# Fitting a nanobody to a haloarchaeal plasmid stabilization protein

How can a binder cover aromatic side chains, satisfy a strand's backbone and accommodate nearby acids, all at once? That is the problem posed by this site on a plasmid stabilization system protein from Halobacteria. Every structure and binding effect here is computed rather than measured.

Target: MPSSDDWTWAFTSQAADQFENLDAHVQDRIVSKLDEVVGSEWRDPDDFLEPLTGGPFSKLRVGQYRLACVLDRESSVLEVHRIEHRSGAYTADD

Starting nanobody: EVQLVESGGGLVQPGGSLTLSCAASGFISERYFMAWYRQAPGKKRELVAGILGRRYTNYMDSVKGRFTISRDNAKNSVYLQMNSLRAEDTAVYYCATDTGGEVVISPNALDLWGQGTLVTVSS

Backbone model:
């Protein structure tokens, strides 16, 4: 199963801190979704993401949570920068 | 440069237990994933268990309830308690982590590995 287009995911320090504070079921869902996004044989990771207004980030939905992400195509890394409940900081208020 | 050294492997009978240890030669922050992998002859290496921080653990389905990953930060060590061992658990077990960059890499892409310790489960 090796692929020359292998993607992986990573947390920034902020996202890792947010991740550690989540309930275990939410943590499992996030890791499972990230593994799906980077392991999809049929879809580019970008197909799972929605651009966020006013910035370089895109959003990945996982249940009631949203992950603010950046795709680093040079290194093939989906970087998770923030993990927020959908009624939280990701709502546009600018 | 941090090195990882696994120990605790050996020959056990089915139903037995082993504790694997992974000692790091230097500091590894709780913010990085640490993981145990295993590889049986002729098979692909597979993720057995991962740990992030003090509380997040993840296990492959076939070992849930039998294996427990834990860490001791004062000793820069990670452990794998293996109970109710079965013949299919026979493999070389590897400890892995990130090399300490700014990001916390997925347990599926860790780049610092130990040499491995052999676990054989046989009657």
């Amino acid at each position: 199963m090796p692929s020359s287009d292998d993607w992986t995911w990573a947390f920034t320090s902020q996202a890792a801190d947010q991740f550690e504070n989540l309930d275990a079921h939410v943590q499992d869902r996030i890791v499972s979704k990230l593994d799906e996004v980077v392991g999809s044989e049929w879809r580019d990771p970008d197909d799972f993401l929605e651009p966020l207004t006013g910035g370089p980030f895109s959003k990945l939905r996982v249940g009631q949570y949203r992950l603010a992400c950046v795709l680093d195509r040079e290194s093939s890394v989906l970087e998770v920068h923030r993990i927020e409940h959908r009624s939280g900081a990701y709502t546009a208020d600018d | 440069e941090v090195q990882l050294v696994e120990s605790g492997g050996g020959l056990v009978q089915p139903g037995g237990s082993l504790t694997l240890s992974c000692a790091a030669s230097g500091f590894i922050s709780e913010r990085y994933f640490m993981a145990w992998y295993r590889q049986a002859p002729g098979k692909k290496r597979e993720l057995v268990a991962g740990i992030l921080g003090r509380r997040y653990t993840n296990y492959m389905d076939s070992v849930k309830g039998r294996f427990t990953i834990s860490r001791d930060n004062a000793k820069n060590s990670v452990y794998l308690q293996m109970n109710s061992l079965r013949a299919e658990d026979t493999a070389v077990y590897y400890c892995a982590t990130d090399t300490g960059g700014e990001v916390v890499i997925s347990p599926n892409a860790l780049d610092l590995w130990g040499q491995g310790t052999l676990v054989t489960v046989s009657s």

Numbering is sequential along each chain, not by an antibody scheme. Each design edits the incumbent, the best nanobody so far.

## Design 1

Problem: What follows from L to R at position 52 in CDR2, with S to F at position 106 in CDR3?

Solution: The pair is predicted to be very harmful, leaving no reliable pose. In the incumbent, L52 rests on target F11, F19 and E20, while S106 pairs backbones with target W9. Burying charge among aromatics may be costly.

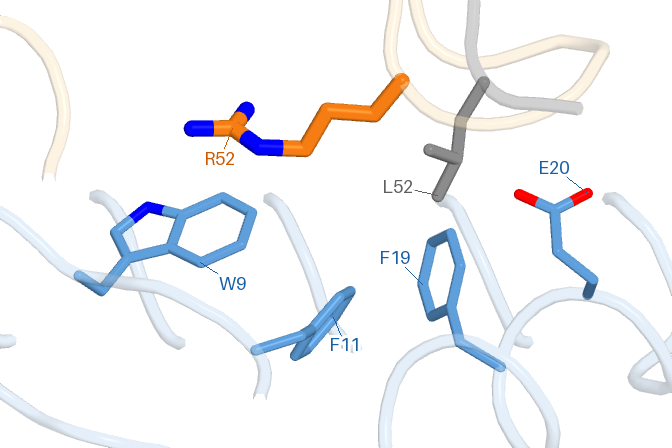
L to R at position 52 near target W9, F11, F19 and E20, with the old side chain gray, the new orange and target residues blue. In every panel, a dashed line is a polar contact in that particular model; the description keeps to bonds found in a majority of the models.

## Design 2

Problem: How does CDR3 take V to T at position 104 and S to D at position 106?

Solution: This is a far poorer predicted binder, with no dependable placement. Both original residues hydrogen-bond to the target strand's backbone, at F11 and W9. Added polarity may suit those aromatic neighbors badly.

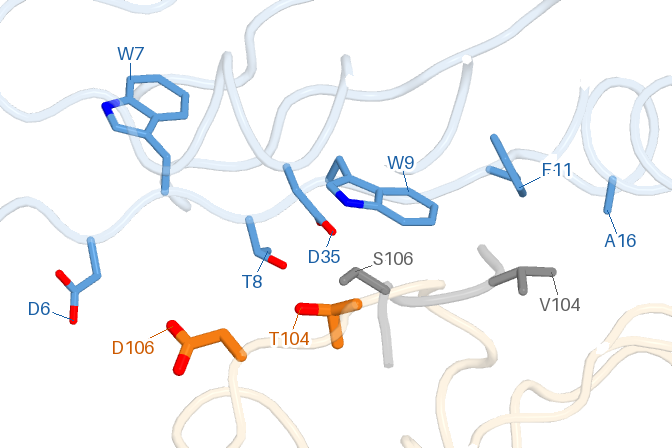
V to T at position 104 and S to D at position 106, overlaid on the incumbent's pose near target W9 and F11.

## Design 3

Problem: What about Y to N at position 56, V to I at position 104, I to F at position 105 and P to Y at position 107?

Solution: Together they are computed to be strongly unfavorable, and the pose becomes uncertain. Binder Y56 covers target F19, Q27 and V31, which little asparagine probably cannot do. The three bulkier CDR3 residues could also contribute.

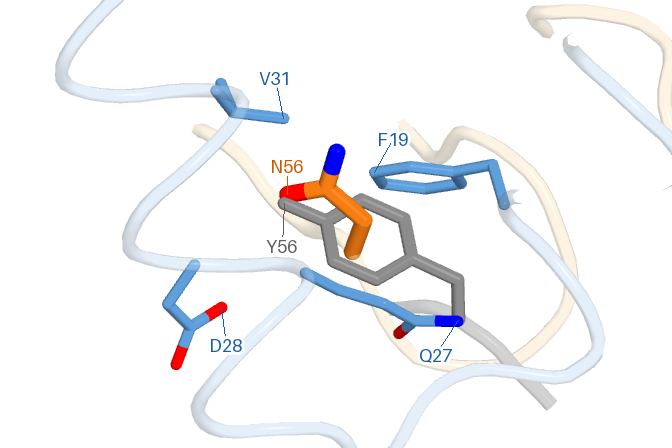
Y to N at position 56 beside target F19, Q27, D28 and V31.

## Design 4

Problem: What comes of Y to K at position 56, V to E at position 104, S to Y at position 106 and N to R at position 108?

Solution: Predicted binding is much poorer, and no trustworthy complex emerges. Charges replace binder Y56 and V104, which lie against target F19 and F11 respectively. That looks costly, though no edit is isolated.

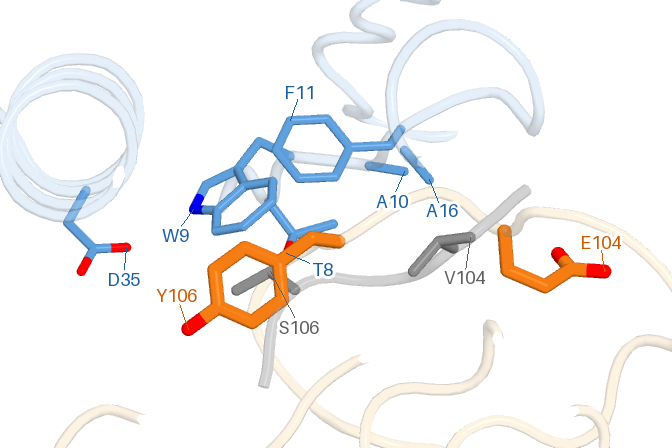
S to Y at position 106 and V to E at position 104, overlaid on the incumbent's pose near target W9 and F11.

## Design 5

Problem: How do L to N at position 52 and S to Y at position 106 fare?

Solution: They are predicted to be very harmful, with the binder's placement unresolved. Asparagine gives up leucine's greasy surface, and tyrosine may crowd the backbone pairing at target W9.

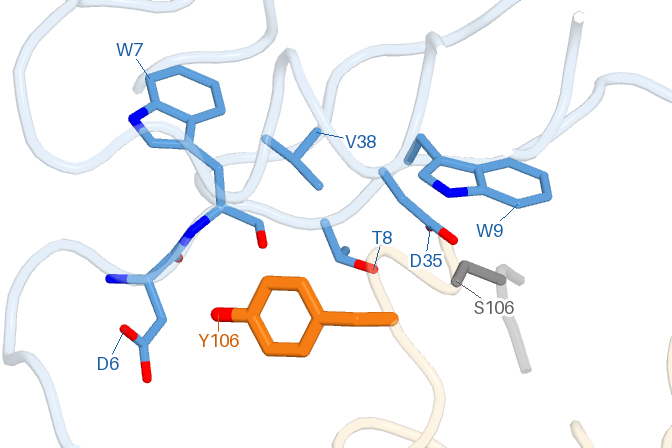
S to Y at position 106, overlaid on the incumbent's pose near target W7, W9 and D35.

## Design 6

Problem: What follows from F to A at position 33 in CDR1 and I to P at position 105 in CDR3?

Solution: This better predicted binder becomes the incumbent. Position 33 stops touching target W9 and F11, and binder N108 loses its hydrogen bond to target D35. Binder R31 gains target A16, and binder R54 gains target E20. Proline, like isoleucine, only grazes the target, so any benefit from it may lie in loop shape.

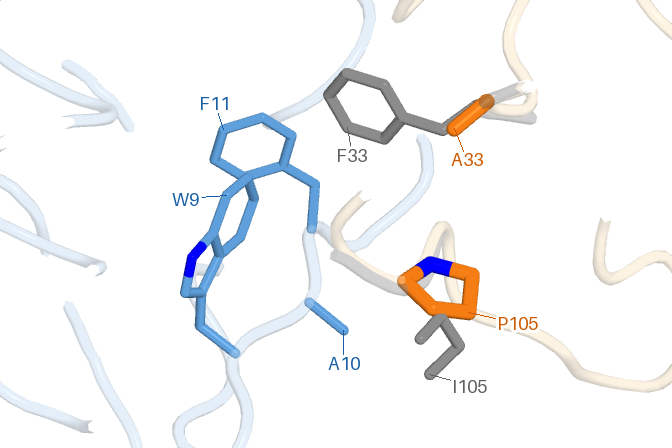
I to P at position 105 and F to A at position 33 near target W9, A10 and F11.

## Design 7

Problem: What does N to R at position 108 do alone?

Solution: The edit is computed to be favorable and is kept. Asparagine merely brushes target D35, whereas the longer, positive arginine forms a salt bridge, the likely source of the gain. Binder E102 also gains a backbone hydrogen bond to target S13.

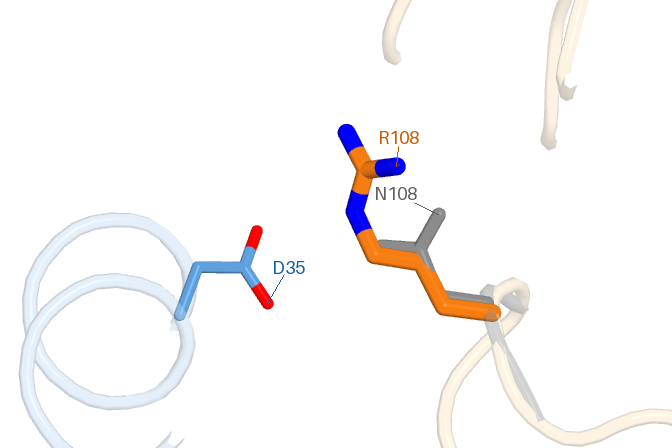
N to R at position 108 beside target D35.

## Design 8

Problem: What about R to E at position 31, L to K at position 52, V to N at position 103 and R to L at position 108?

Solution: The result is a far poorer predicted binder without a credible pose. The edits remove the arginines that bridge to target D17 and D35, and put charge where leucine meets target W9 and F19. Any of these could hurt.

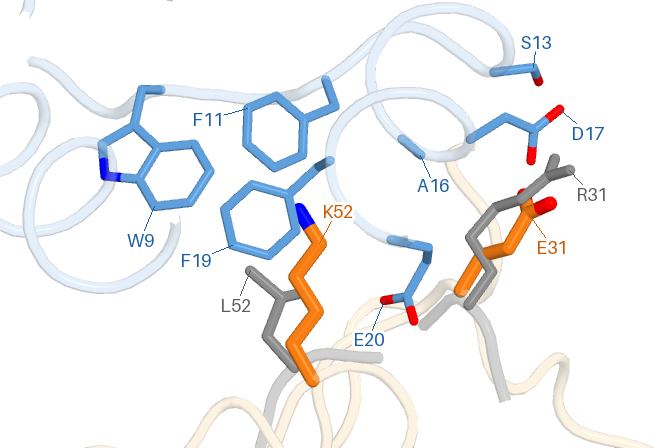
L to K at position 52 and R to E at position 31, overlaid on the incumbent's pose near target W9, D17 and F19.

## Design 9

Problem: How do N to K at position 58 in CDR2 and A to V at position 109 in CDR3 fare?

Solution: Computation finds them highly unfavorable, with no settled pose. In the incumbent, N58 has no lasting target contact and A109 rests on target T8. These contacts do not explain so large a loss.

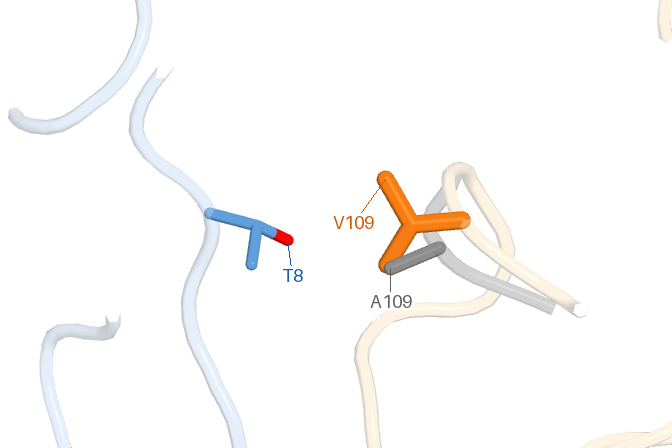
A to V at position 109 beside target T8.

## Design 10

Problem: How does CDR3 take D to N at position 98 and V to I at position 103?

Solution: The pair is predicted to be helpful and carries forward. Position 98 still has no steady contact, position 103 still touches target A10, and binder R31 loses a hydrogen bond to target S13. The contacts offer little explanation, though shedding negative charge may suit this acidic target.

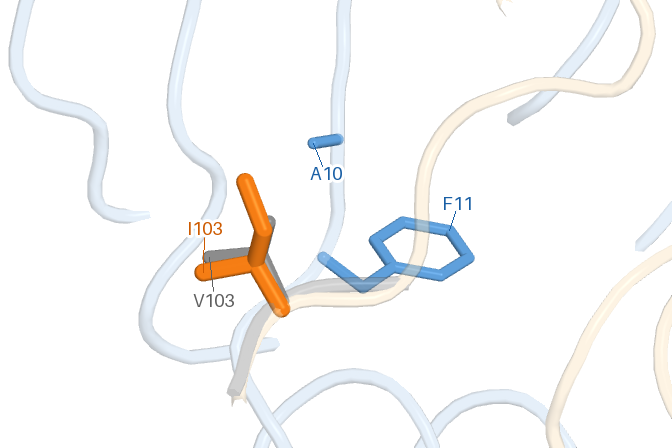
V to I at position 103 near target A10 and F11.

## Design 11

Problem: What comes of E to L at position 102, V to G at position 104, P to E at position 107 and A to V at position 109?

Solution: Predicted binding improves, and all four edits join the incumbent. The pose shifts: L102 trades a hydrogen bond to target S13 for packing against target A10 and E79, and V109 moves from target T8 to A10. G104 and E107 disengage, while binder I103 takes over backbone pairing with target F11 and binder P105 covers target W9.

Binder S106 loses its pairing with target W9, and binder R108 its bridge to target D35. Valine 109 also appears in design 9, so either its effect depends on context or its companions decide the outcome.

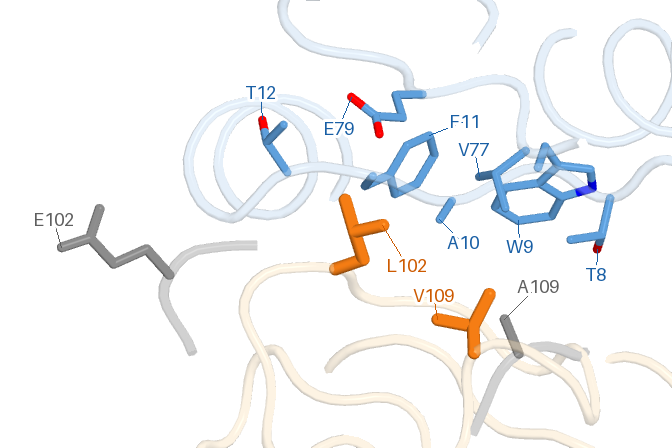
E to L at position 102 and A to V at position 109 near target T8, A10 and E79, with the old binder overlaid on the new pose.

## Design 12

Problem: What does R to E at position 54 in CDR2 do?

Solution: It is predicted to be harmless but no improvement, so the incumbent stays. Both residues touch target E20 and hydrogen-bond to it through their own backbone, which probably explains the indifference to charge.

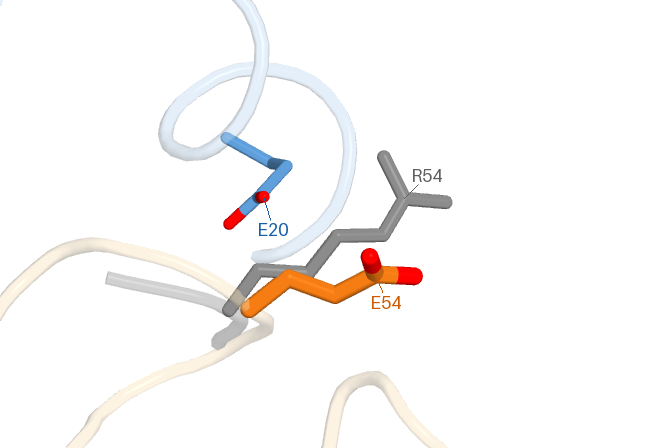
R to E at position 54 beside target E20.

## Design 13

Problem: What follows from L to V at position 52 and I to T at position 103?

Solution: This is a poorer predicted binder. In a shifted pose, V52 exchanges target F11 for V31, and T103 touches target A10 but loses the backbone pairing with F11. Binder Y56 also leaves target F19. The smaller side chains seem to seat the loops less well.

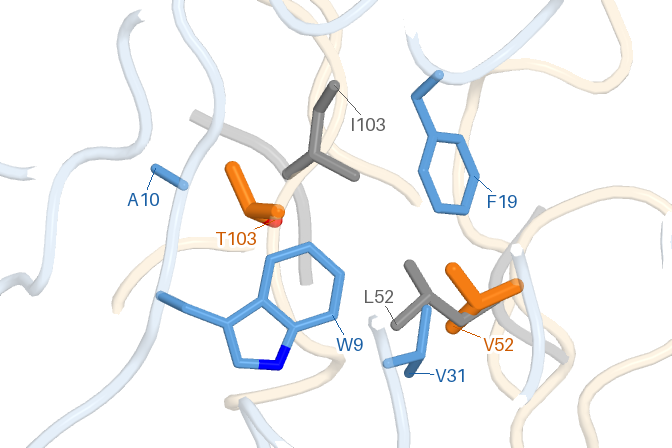
L to V at position 52 and I to T at position 103 near target W9, A10, F19 and V31, with the old binder overlaid on the new pose.

## Design 14

Problem: What about R to G at position 31 and Y to R at position 56?

Solution: The combination is computed to be unfavorable. Glycine forfeits the salt bridge to target D17, and binder R55 loses its bridge to target E20. R56 retains target F19 and V31, drops Q27 and bridges to D28, apparently too little compensation.

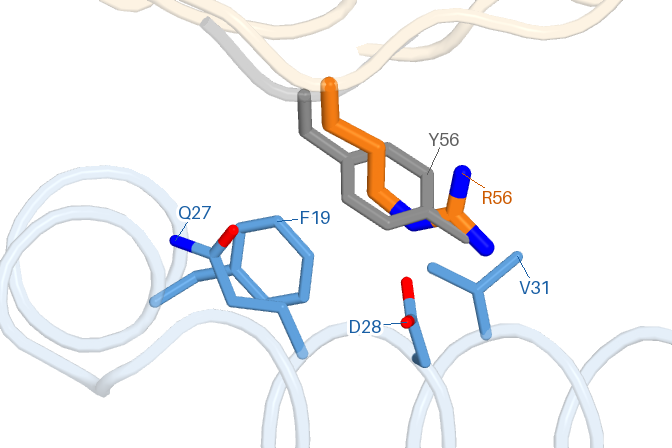
Y to R at position 56 beside target F19, Q27, D28 and V31.

## Design 15

Problem: How do R to K at position 31 and R to Y at position 55 fare?

Solution: Predicted binding is about level, and neither edit is kept. Lysine preserves the salt bridge to target D17, suggesting that positive charge is what matters there. Y55 swaps the bridge to target E20 for packing on target D23, A24 and Q27, while binder Y56 loses some packing.

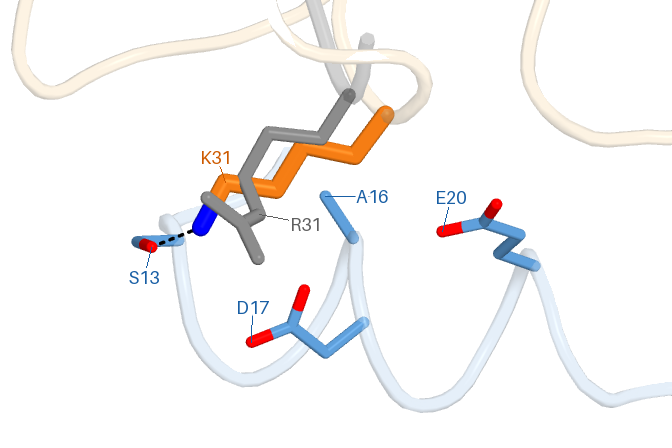
R to K at position 31 near target S13, A16, D17 and E20.

## Design 16

Problem: What comes of L to M at position 52 and I to Y at position 103?

Solution: These edits are predicted to be harmful. M52 keeps leucine's aromatic partners, and Y103 keeps the pairing with target F11 while adding T12 and S13. The cost may lie at target E20, which loses its bridge to binder R55 and now sits near the like charge of binder E30.

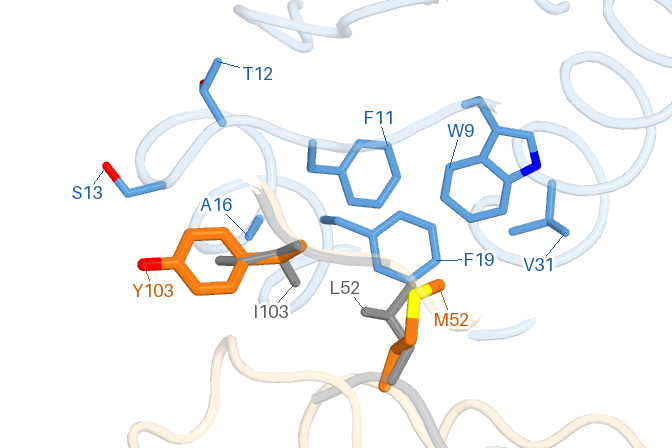
I to Y at position 103 and L to M at position 52 near target W9, F11, T12, S13 and F19.

## What this target wants

Design 11 is the best overall, a far better predicted binder than the start, and carries the edits of designs 6, 7, 10 and 11.

Final nanobody: EVQLVESGGGLVQPGGSLTLSCAASGFISERYAMAWYRQAPGKKRELVAGILGRRYTNYMDSVKGRFTISRDNAKNSVYLQMNSLRAEDTAVYYCATNTGGLIGPSERVLDLWGQGTLVTVSS

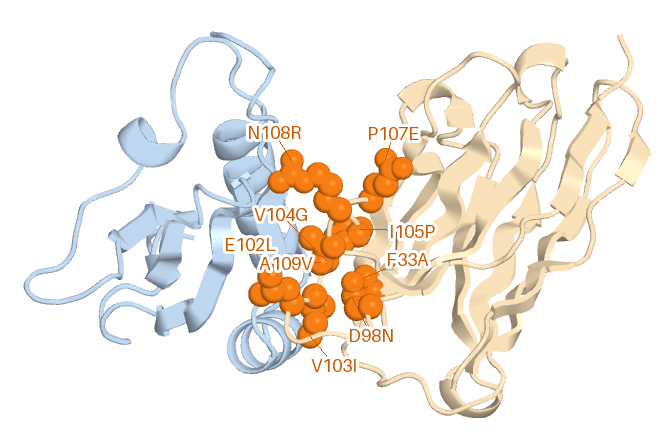
The final complex, with the target pale blue, the binder pale orange and side chains that differ from the start as orange spheres.

The predictions favor a hydrophobic center: leucine 52 against target W9, F11 and F19, and tyrosine 56 against target F19 and V31. Along the target strand, they favor backbone pairing with F11, supplied by isoleucine 103, amid nonpolar packing from binder L102, P105 and V109.

At the rim, they favor positive residues at 31 and 55, facing target D17 and E20. Binder R108 ends up hydrogen-bonding to the backbone of target D6, S75 and S76, while position 54 accepts either charge.

They disfavor replacing binder L52 or Y56, removing the positive charge at 31, or putting polar side chains at 103. Bulky or acidic residues at 106 also fare badly in the starting design. These cautions all come from combined edits, so each position's share remains an inference.